The target was the PhoP regulatory network protein YrbL from Rhodanobacteraceae: MIISLEGIEPVAAGGRRYIYEHPDHPSLLIKVMRPDNLQHRWFNAPWYRRLARTGPYVSYMREFKEYLTSRRFSDEPSPVARIVGLVDTDQGLGLVSEKVTGDDGRMAPSLESMVKAQGMTPEINALINRLFEEVLRHYVIVNDLHAANVVYGTDSRGGPRLVIIDGFGEKNVLPLTSMSRRHNARRARLKFERLRAQLAAIDKARPRMPAETARVRPGEHRQGQASRAA

The starting design was an 80-residue minibinder: MSLEEKLKKIQEKFEGFNKELAKAVQAILIQARDDDDDDDDEEDKKEKDEDIIDDVEFLLETDDEELKKKVLKFIKKILE

The predicted pose of the binder on its target:
């Protein structure tokens, strides 16, 4: 069966993949590799990547492996998005994952968007602490832990909680974190320290909302006079 | 301080098998970083460097002999 994605706008796009809502299953996302990056990255890849028989689809295998690993090490809800399977689409082979949803049933907000909107709150901090414990409990390897790659919401395994939707799995040619759970715990701590630094920077860079102008639309008087003290 | 200078300073207090193993791993990881850099910004490059430092420090300090044997075997396979 071929899923038709032609003419559908992706709900997200990264440097490597387009992300679509599944046209027939609103609880699912389909990630497809961008055609230009698929061809370019494969033919220009280092020699050791060209030896992998999965070729450019090694990233799909990485995500599958990590989800499976998370399920092996704990029965608690996984800190990574559920990987459901593969589908053929008119835009290429798609990796199907479960959508993490907010209270309105729509795409869950990212940590990035949450901190931009409300700053670093004690509630957000507690959620990050819980995510860290779940990463350790499930022996999850994180490689690119970005504020935009973590969302807050619910899936079929539980909720609401923080879920890592990208940037997980072993990417290194020498897989030291895969060889040592103790080393992975050490590495995860460093990655979470970096995540917290990213969020602190986002919090500091938030647009200032002077208390007096927070209720006033642009173009009204006194905006400059009511600006928050710097 | 460059990555190489940081790594040299970290390793100067160590001798023996752990140091030689860490040097071999360092060389592999630096080469792989250079090949795998996807035009990310300066912050992403810094994170990759920190990962290399972390791997090297772990290998310098570890007393897990079975792990070290696995790592050495893996390195020999990569370099052949």
């Amino acid at each position: 069966m071929i899923i038709s994605l032609e003419g559908i706008e992706p709900v997200a796009a990264g440097g490597r993949r387009y992300i679509y809502e599944h046209p027939d299953h609103p609880s699912l996302l389909i990630k497809v590799m961008r055609p230009d990056n698929l061809q370019h990255r494969w033919f220009n890849a280092p020699w050791y990547r060209r030896l992998a028989r999965t070729g450019p689809y090694v990233s799909y295998m990485r995500e599958f492996k990590e989800y499976l690993t998370s399920r092996r090490f704990s029965d608690e809800p996984s800190p990574v998005a559920r990987i459901v399977g593969l589908v053929d689409t008119d835009q290429g082979l798609g990796l199907v994952s479960e959508k993490v949803t907010g209270d309105d049933g729509r795409m869950a907000p990212s940590l990035e968007s949450m901190v931009k909107a409300q700053g670093m709150t004690p509630e957000i901090n507690a959620l990050i602490n819980r995510l860290f414990e779940e990463v350790l409990r499930h022996y999850v390897i994180v490689n690119d832990l970005h504020a935009a790659n973590v969302v807050y919401g619910t899936d079929s395994r539980g909720g609401p909680r923080l879920v890592i939707i990208d940037g997980f799995g072993e990417k290194n040619v020498l897989p030291l974190t895969s060889m040592s759970r103790r080393h992975n715990a050490r590495r995860a701590r460093l990655k979470f320290e970096r995540l917290r630094a990213q969020l602190a920077a986002i919090d500091k860079a938030r647009p200032r909302m002077p208390a007096e102008t927070a209720r006033v639309r642009p173009g009204e008087h006194r905006q400059g006079q009511a600006s928050r003290a710097a | 301080m460059s990555l190489e200078e940081k790594l040299k300073k970290i390793q100067e207090k160590f001798e023996g098998f752990n140091k030689e193993l860490a040097k071999a791993v360092q060389a592999i990881l630096i080469q792989a970083r250079d090949d795998d850099d996807d035009d990310d910004d300066e912050e992403d490059k810094k994170e990759k460097d920190e990962d290399i430092i972390d791997d090297v420090e772990f290998l310098l300090e570890t007393d897990d002999e079975e792990l070290k044997k696995k790592v050495l075997k893996f390195i020999k396979k990569i370099l052949e």

The site on the target combined a basic helical face (H183, R186, R187, K191, R194), a hydrophobic stretch (V173, L174, P175, L176, M179) and a flank bearing R41 and R49. The binder's acidic third helix lay along the basic face, while its second and fourth helices met the hydrophobic stretch. All structures and binding effects here were computed, not measured, and could be mistaken. Each design was compared with the parent sequence, meaning the best so far, and mutated positions always belong to the binder.

The first design combined D to V at position 54 with F to I at position 74, and predicted binding deteriorated sharply. D54 had formed salt bridges with target R186 and R187, and F74 had covered target V173, L174, P175 and M179. The variant could not be placed reliably on the target. Lost charge pairing or the smaller side chain at 74 could have been responsible.

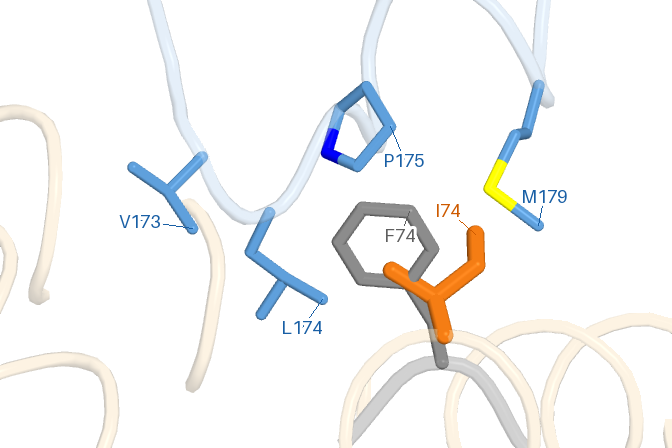
F to I at position 74 near target V173, L174, P175 and M179, with the old side chain gray, the new one orange and target residues blue. The close-ups each come from a single predicted structure, whose polar contacts are dashed; only those that persist from model to model count as bonds in the text.

With D to W at position 54, E to I at 57 and L to Y at 59, predicted affinity fell steeply. D54 and E57 had both paired with target R186, and L59 had rested against target L176. No dependable complex emerged, perhaps because uncharged groups now faced the arginine, though the bulkier tyrosine may also have contributed.

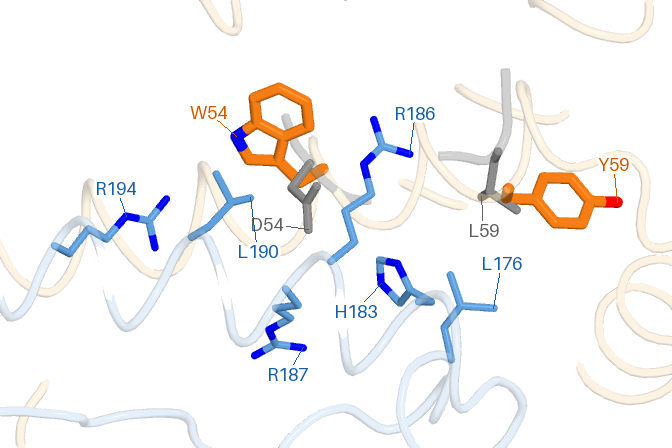
D to W at position 54 and L to Y at 59, with target L176, R186, R187 and L190.

Modeling suggested that D to F at position 51, with F to M at 74, loosened binding greatly. D51 had made salt bridges with target R187 and K191 and a backbone hydrogen bond with R187. Phenylalanine cannot pair charges, and methionine lacks the flat ring of F74, but the binding mode was too uncertain to separate these effects.

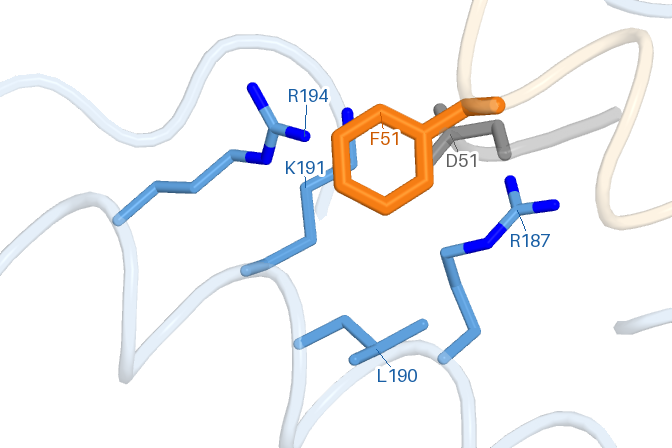
D to F at position 51, with target R187, L190, K191 and R194.

A to I at position 32 and D to K at 55 were expected to weaken the complex severely. A32 had only grazed target Y48 and V173, whereas D55 had touched target L176, hydrogen-bonded to H183 and paired with R187. The model found no convincing arrangement, plausibly because lysine put a positive charge beside that arginine.

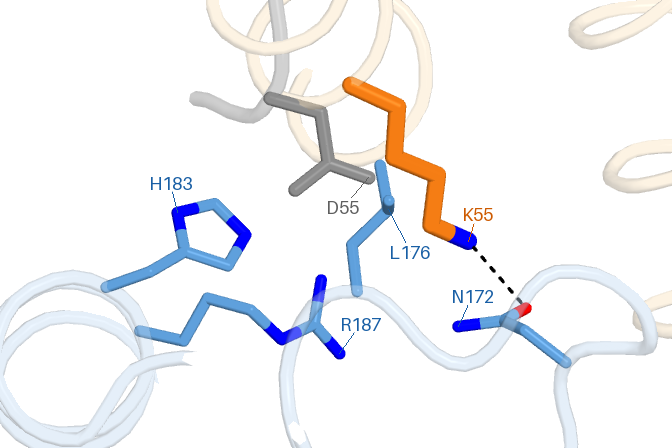
D to K at position 55, with target L176, H183 and R187.

For D to K at position 38 with E to D at 43, predicted binding stayed about the same. K38 lost the salt bridge to target R41, and the shorter D43 hardly reached target R194, which E43 had held through a salt bridge and a backbone hydrogen bond. These outlying pairs therefore seemed dispensable.

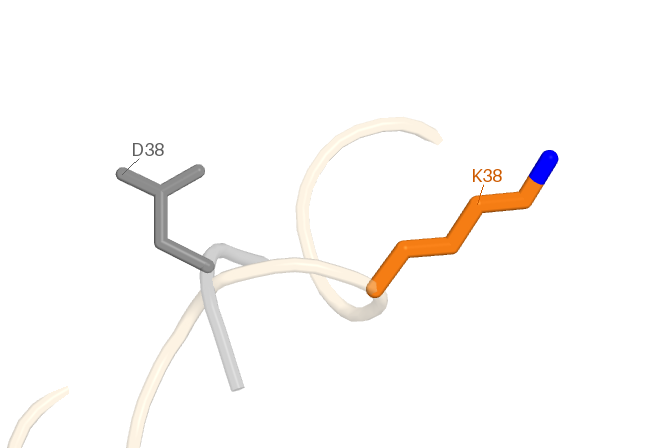
D to K at position 38, with the old binder laid onto the new pose and no target residue near enough to draw.

The design with D to Q at position 36 and E to W at 47 roughly maintained its predicted affinity. Q36 gave up the pairing with target R49. W47 still leaned on target R194, losing the salt bridges to K191 and R194 but also an unfavorable approach to target D144. That relief, and new pairings of binder D40 and D63 with target R16 and R182 respectively, may have offset the losses.

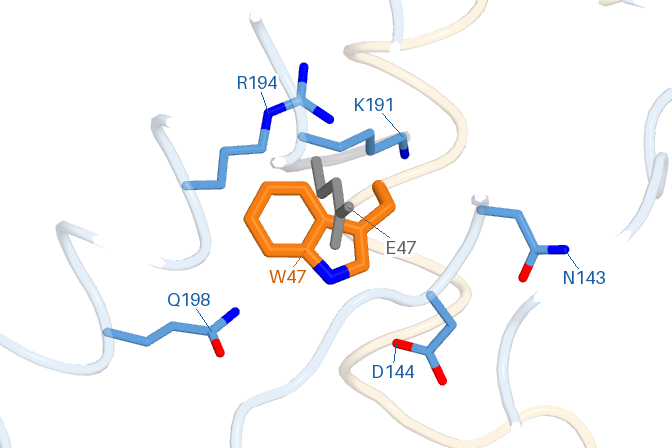
E to W at position 47, with target D144, K191 and R194.

In the modeled complex, I to L at position 10, A to M at 24 and I to A at 75 together tightened binding. None of the old residues had touched the target consistently, and of the new ones only A75 brushed it, at L174. Binder I78 gained contact with target V173, so the helices may have settled differently, although the contacts explained little. This design became the parent sequence.

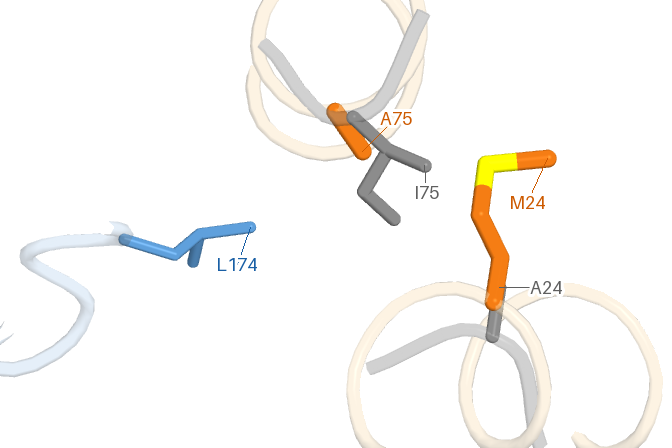
I to A at position 75 and A to M at 24, with target L174.

D to E at position 40, L to S at 59 and E to D at 61 were expected to leave a far weaker complex. In the parent, D40 had paired with target R16, L59 had met target L176, and E61 had just reached target R186. The variant had no trustworthy placement. Both acid swaps preserved charge, making the loss of leucine's hydrophobic surface a reasonable but unproven suspect.

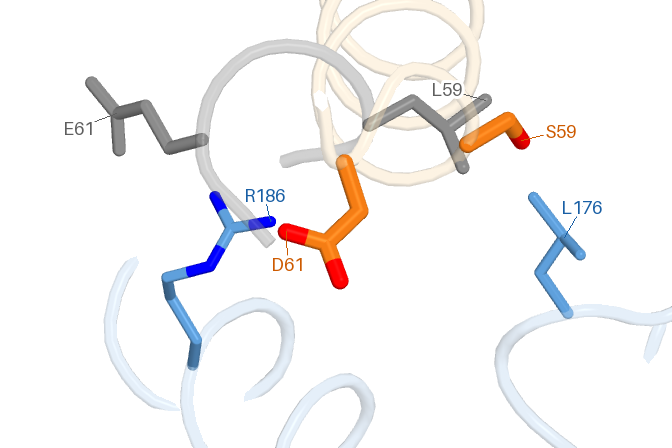
L to S at position 59 and E to D at 61, with target L176 and R186.

After D to N at position 55, I to E at 78 and E to Q at 80, computed binding deteriorated greatly. N55 kept the contact with target L176 and the hydrogen bond to H183, but lost the salt bridge to R187. E78 only skimmed target V173, where I78 had nestled against V173 and L174, and position 80 stayed free. Asparagine resembles aspartate in shape, so the charge at 55 may have mattered, as may the hydrophobic contact at 78.

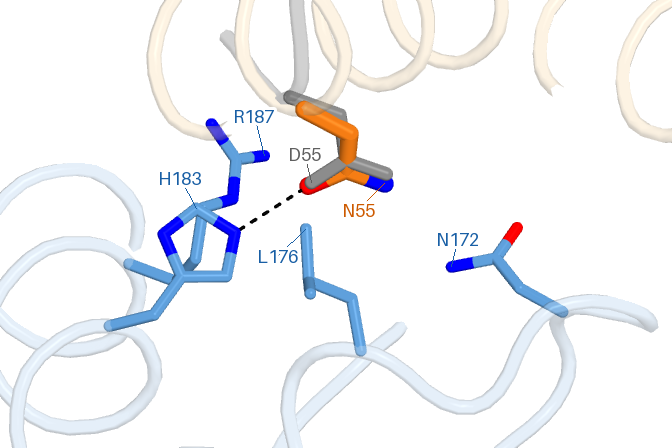
D to N at position 55, with target L176, H183 and R187.

Predicted affinity dropped heavily for D to E at position 37, L to E at 59 and E to A at 80. D37 had paired with target R41, and E80 had had no lasting partner. No reliable complex was obtained. The mutation at 59 put a charge where leucine had met target L176, again suggesting that this spot suited a nonpolar side chain.

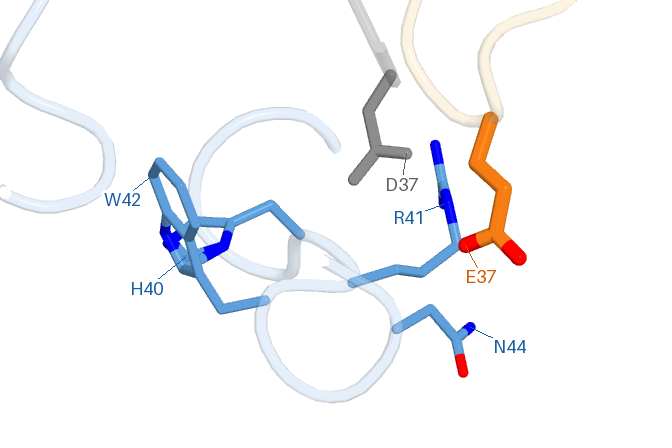
D to E at position 37, with the variant laid onto the earlier design's pose near target R41, W42 and N44.

The model suggested that Q to I at position 26, with I to V at 28, tightened binding. Position 26 made no stable target contact before or after. V28 touched target V173 and L174 only lightly, whereas I28 had pressed against L174, and binder L29 now took up that contact. The smaller valine may have let the helix reseat, though neither mutation was tested alone. Both were carried into the new parent sequence.

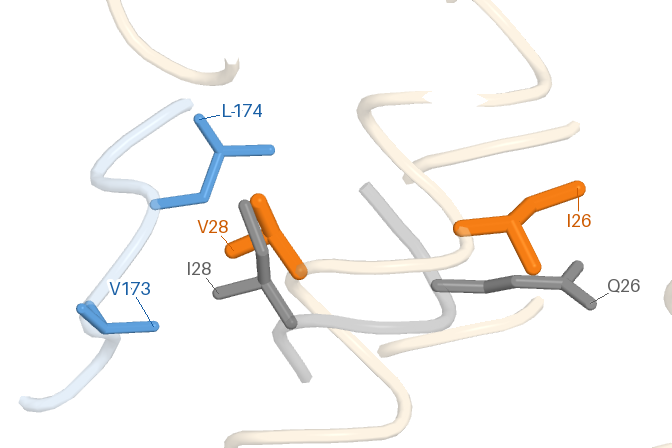
I to V at position 28 and Q to I at 26, with target V173 and L174.

L to F at position 29 and D to V at 54 were expected to weaken the complex substantially. F29 met target L174 as leucine had. V54 retained contact with target L190 but lost the salt bridges to R186 and R187, and binder D51 lost its backbone hydrogen bond to R187. New pairings of binder D38 with target R16, R41 and R49 apparently could not compensate.

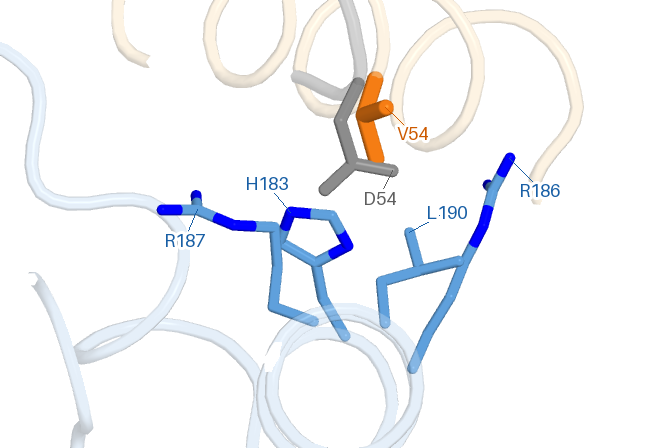
D to V at position 54, with target R186, R187 and L190.

For Q to L at position 11, L to F at 29 and I to K at 78, predicted binding deteriorated. Position 11 stayed off the interface, and F29 reached target V173 as well as L174. K78 only glanced off target V173, against which I78 had sat. That loss was a possible cause, but the contacts gave no clear answer.

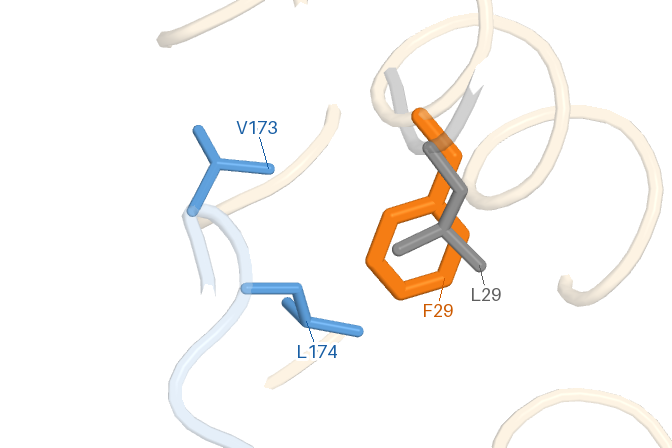
L to F at position 29, with target V173 and L174.

With F to I at position 74 and I to K at 78, predicted affinity was about level with the parent's. I74 kept target L174 and exchanged P175 for M179. K78 stayed against target V173, probably through the hydrocarbon part of its side chain. Tolerance of I74 here pointed to valine at 54 as the likelier problem in the first design.

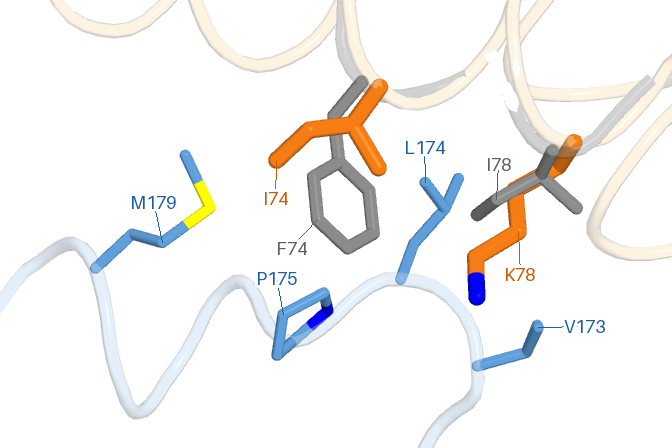
F to I at position 74 and I to K at 78, with target V173, L174, P175 and M179.

Modeling suggested that L to F at position 29, F to I at 74 and I to K at 78 left binding essentially unchanged. F29 and K78 each met target V173 and L174, while I74 moved from L174 and P175 to M179. Adding F29 to the preceding design thus had little effect, further implicating V54 in the design that combined F29 with it.

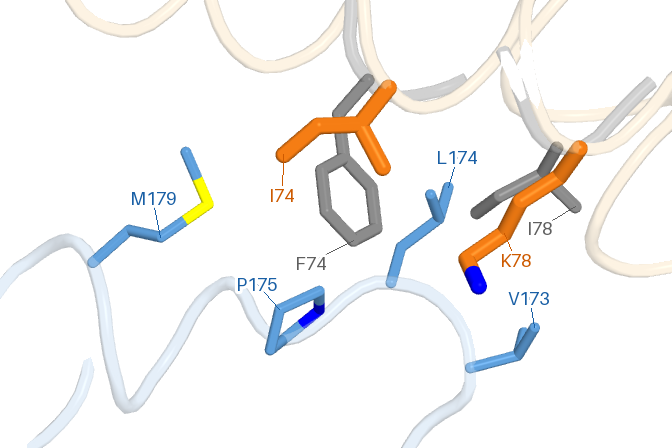
F to I at position 74 and I to K at 78, beside target V173, L174, P175 and M179.

E to Y at position 57 and F to D at 58 were expected to weaken the complex greatly. Y57 lost the salt bridge to target R186. D58 still lay against target H183 and R186, as F58 had, and added a hydrogen bond to H183 and a salt bridge to R186. However, the binder shifted, and its E43 and E61 lost their pairings with target R194 and R186 respectively. The aromatic ring may have helped seat the helix.

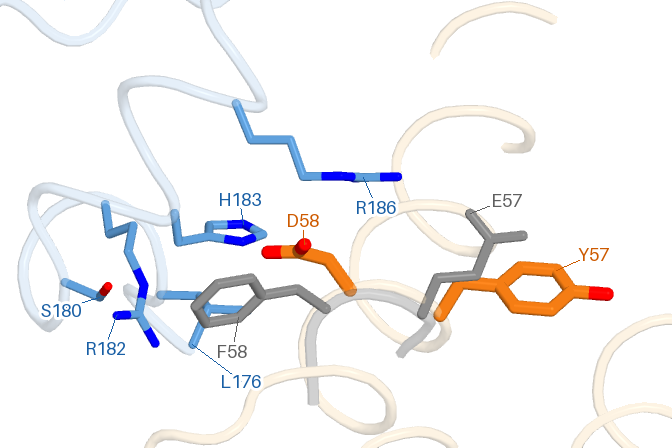
F to D at position 58 and E to Y at 57, with target S180, H183 and R186.

For D to P at position 51 with F to I at 58, computed binding fell sharply. D51 had paired with target R187 and K191, and F58 had lain across target H183 and R186. The variant could not be positioned with confidence. Proline removed the charge and could have bent the helix, while isoleucine offered no ring.

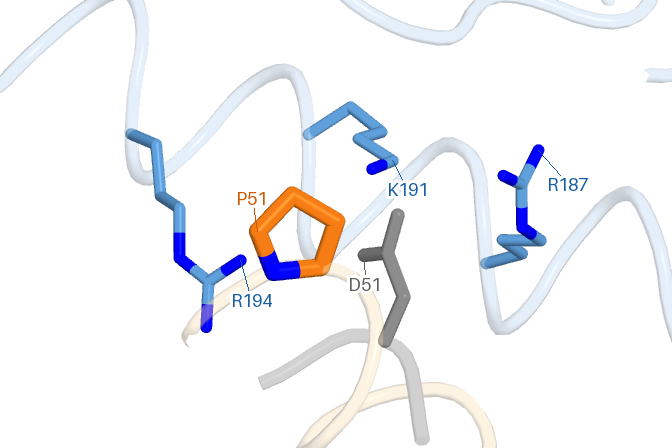
D to P at position 51, with target R187, K191 and R194.

The best design overall carried I to L at position 10, A to M at 24, Q to I at 26, I to V at 28 and I to A at 75. It was predicted to bind far better than the start, with a confidently modeled interface: MSLEEKLKKLQEKFEGFNKELAKMVIAVLIQARDDDDDDDDEEDKKEKDEDIIDDVEFLLETDDEELKKKVLKFAKKILE

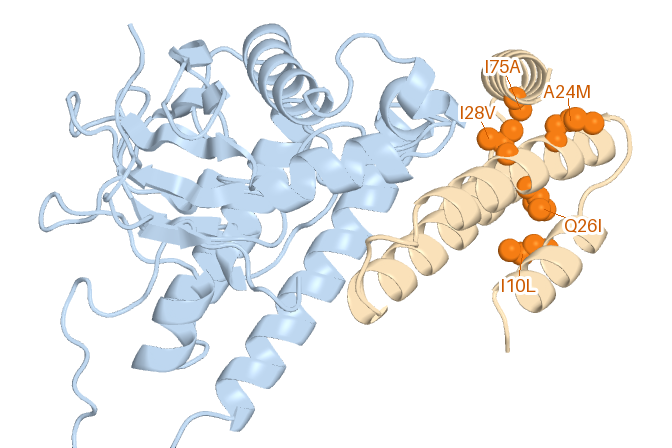
The whole final complex, with the target pale blue, the binder pale orange and side chains that differ from the start as orange spheres.

The predictions favored a binder with aspartates at 51, 54 and 55 facing target R186, R187 and K191, supported by E57, with an aromatic F58 over target H183 and R186 and L59 against target L176. Every design that altered one of these fared far worse, although always alongside other mutations. Acids at binder positions 36, 38, 43 and 47 appeared more replaceable.

Target V173, L174, P175 and M179 were best met by nonpolar side chains, supplied by binder V25, L29, A32, L67, V71, F74 and I78, with some latitude at 29, 74 and 78. The predicted gains came with mutations beside or away from this patch, including smaller side chains at 28 and 75. The predictions argued against neutralizing or reversing the central acids, replacing the ring at 58, or putting a polar or charged residue at 59.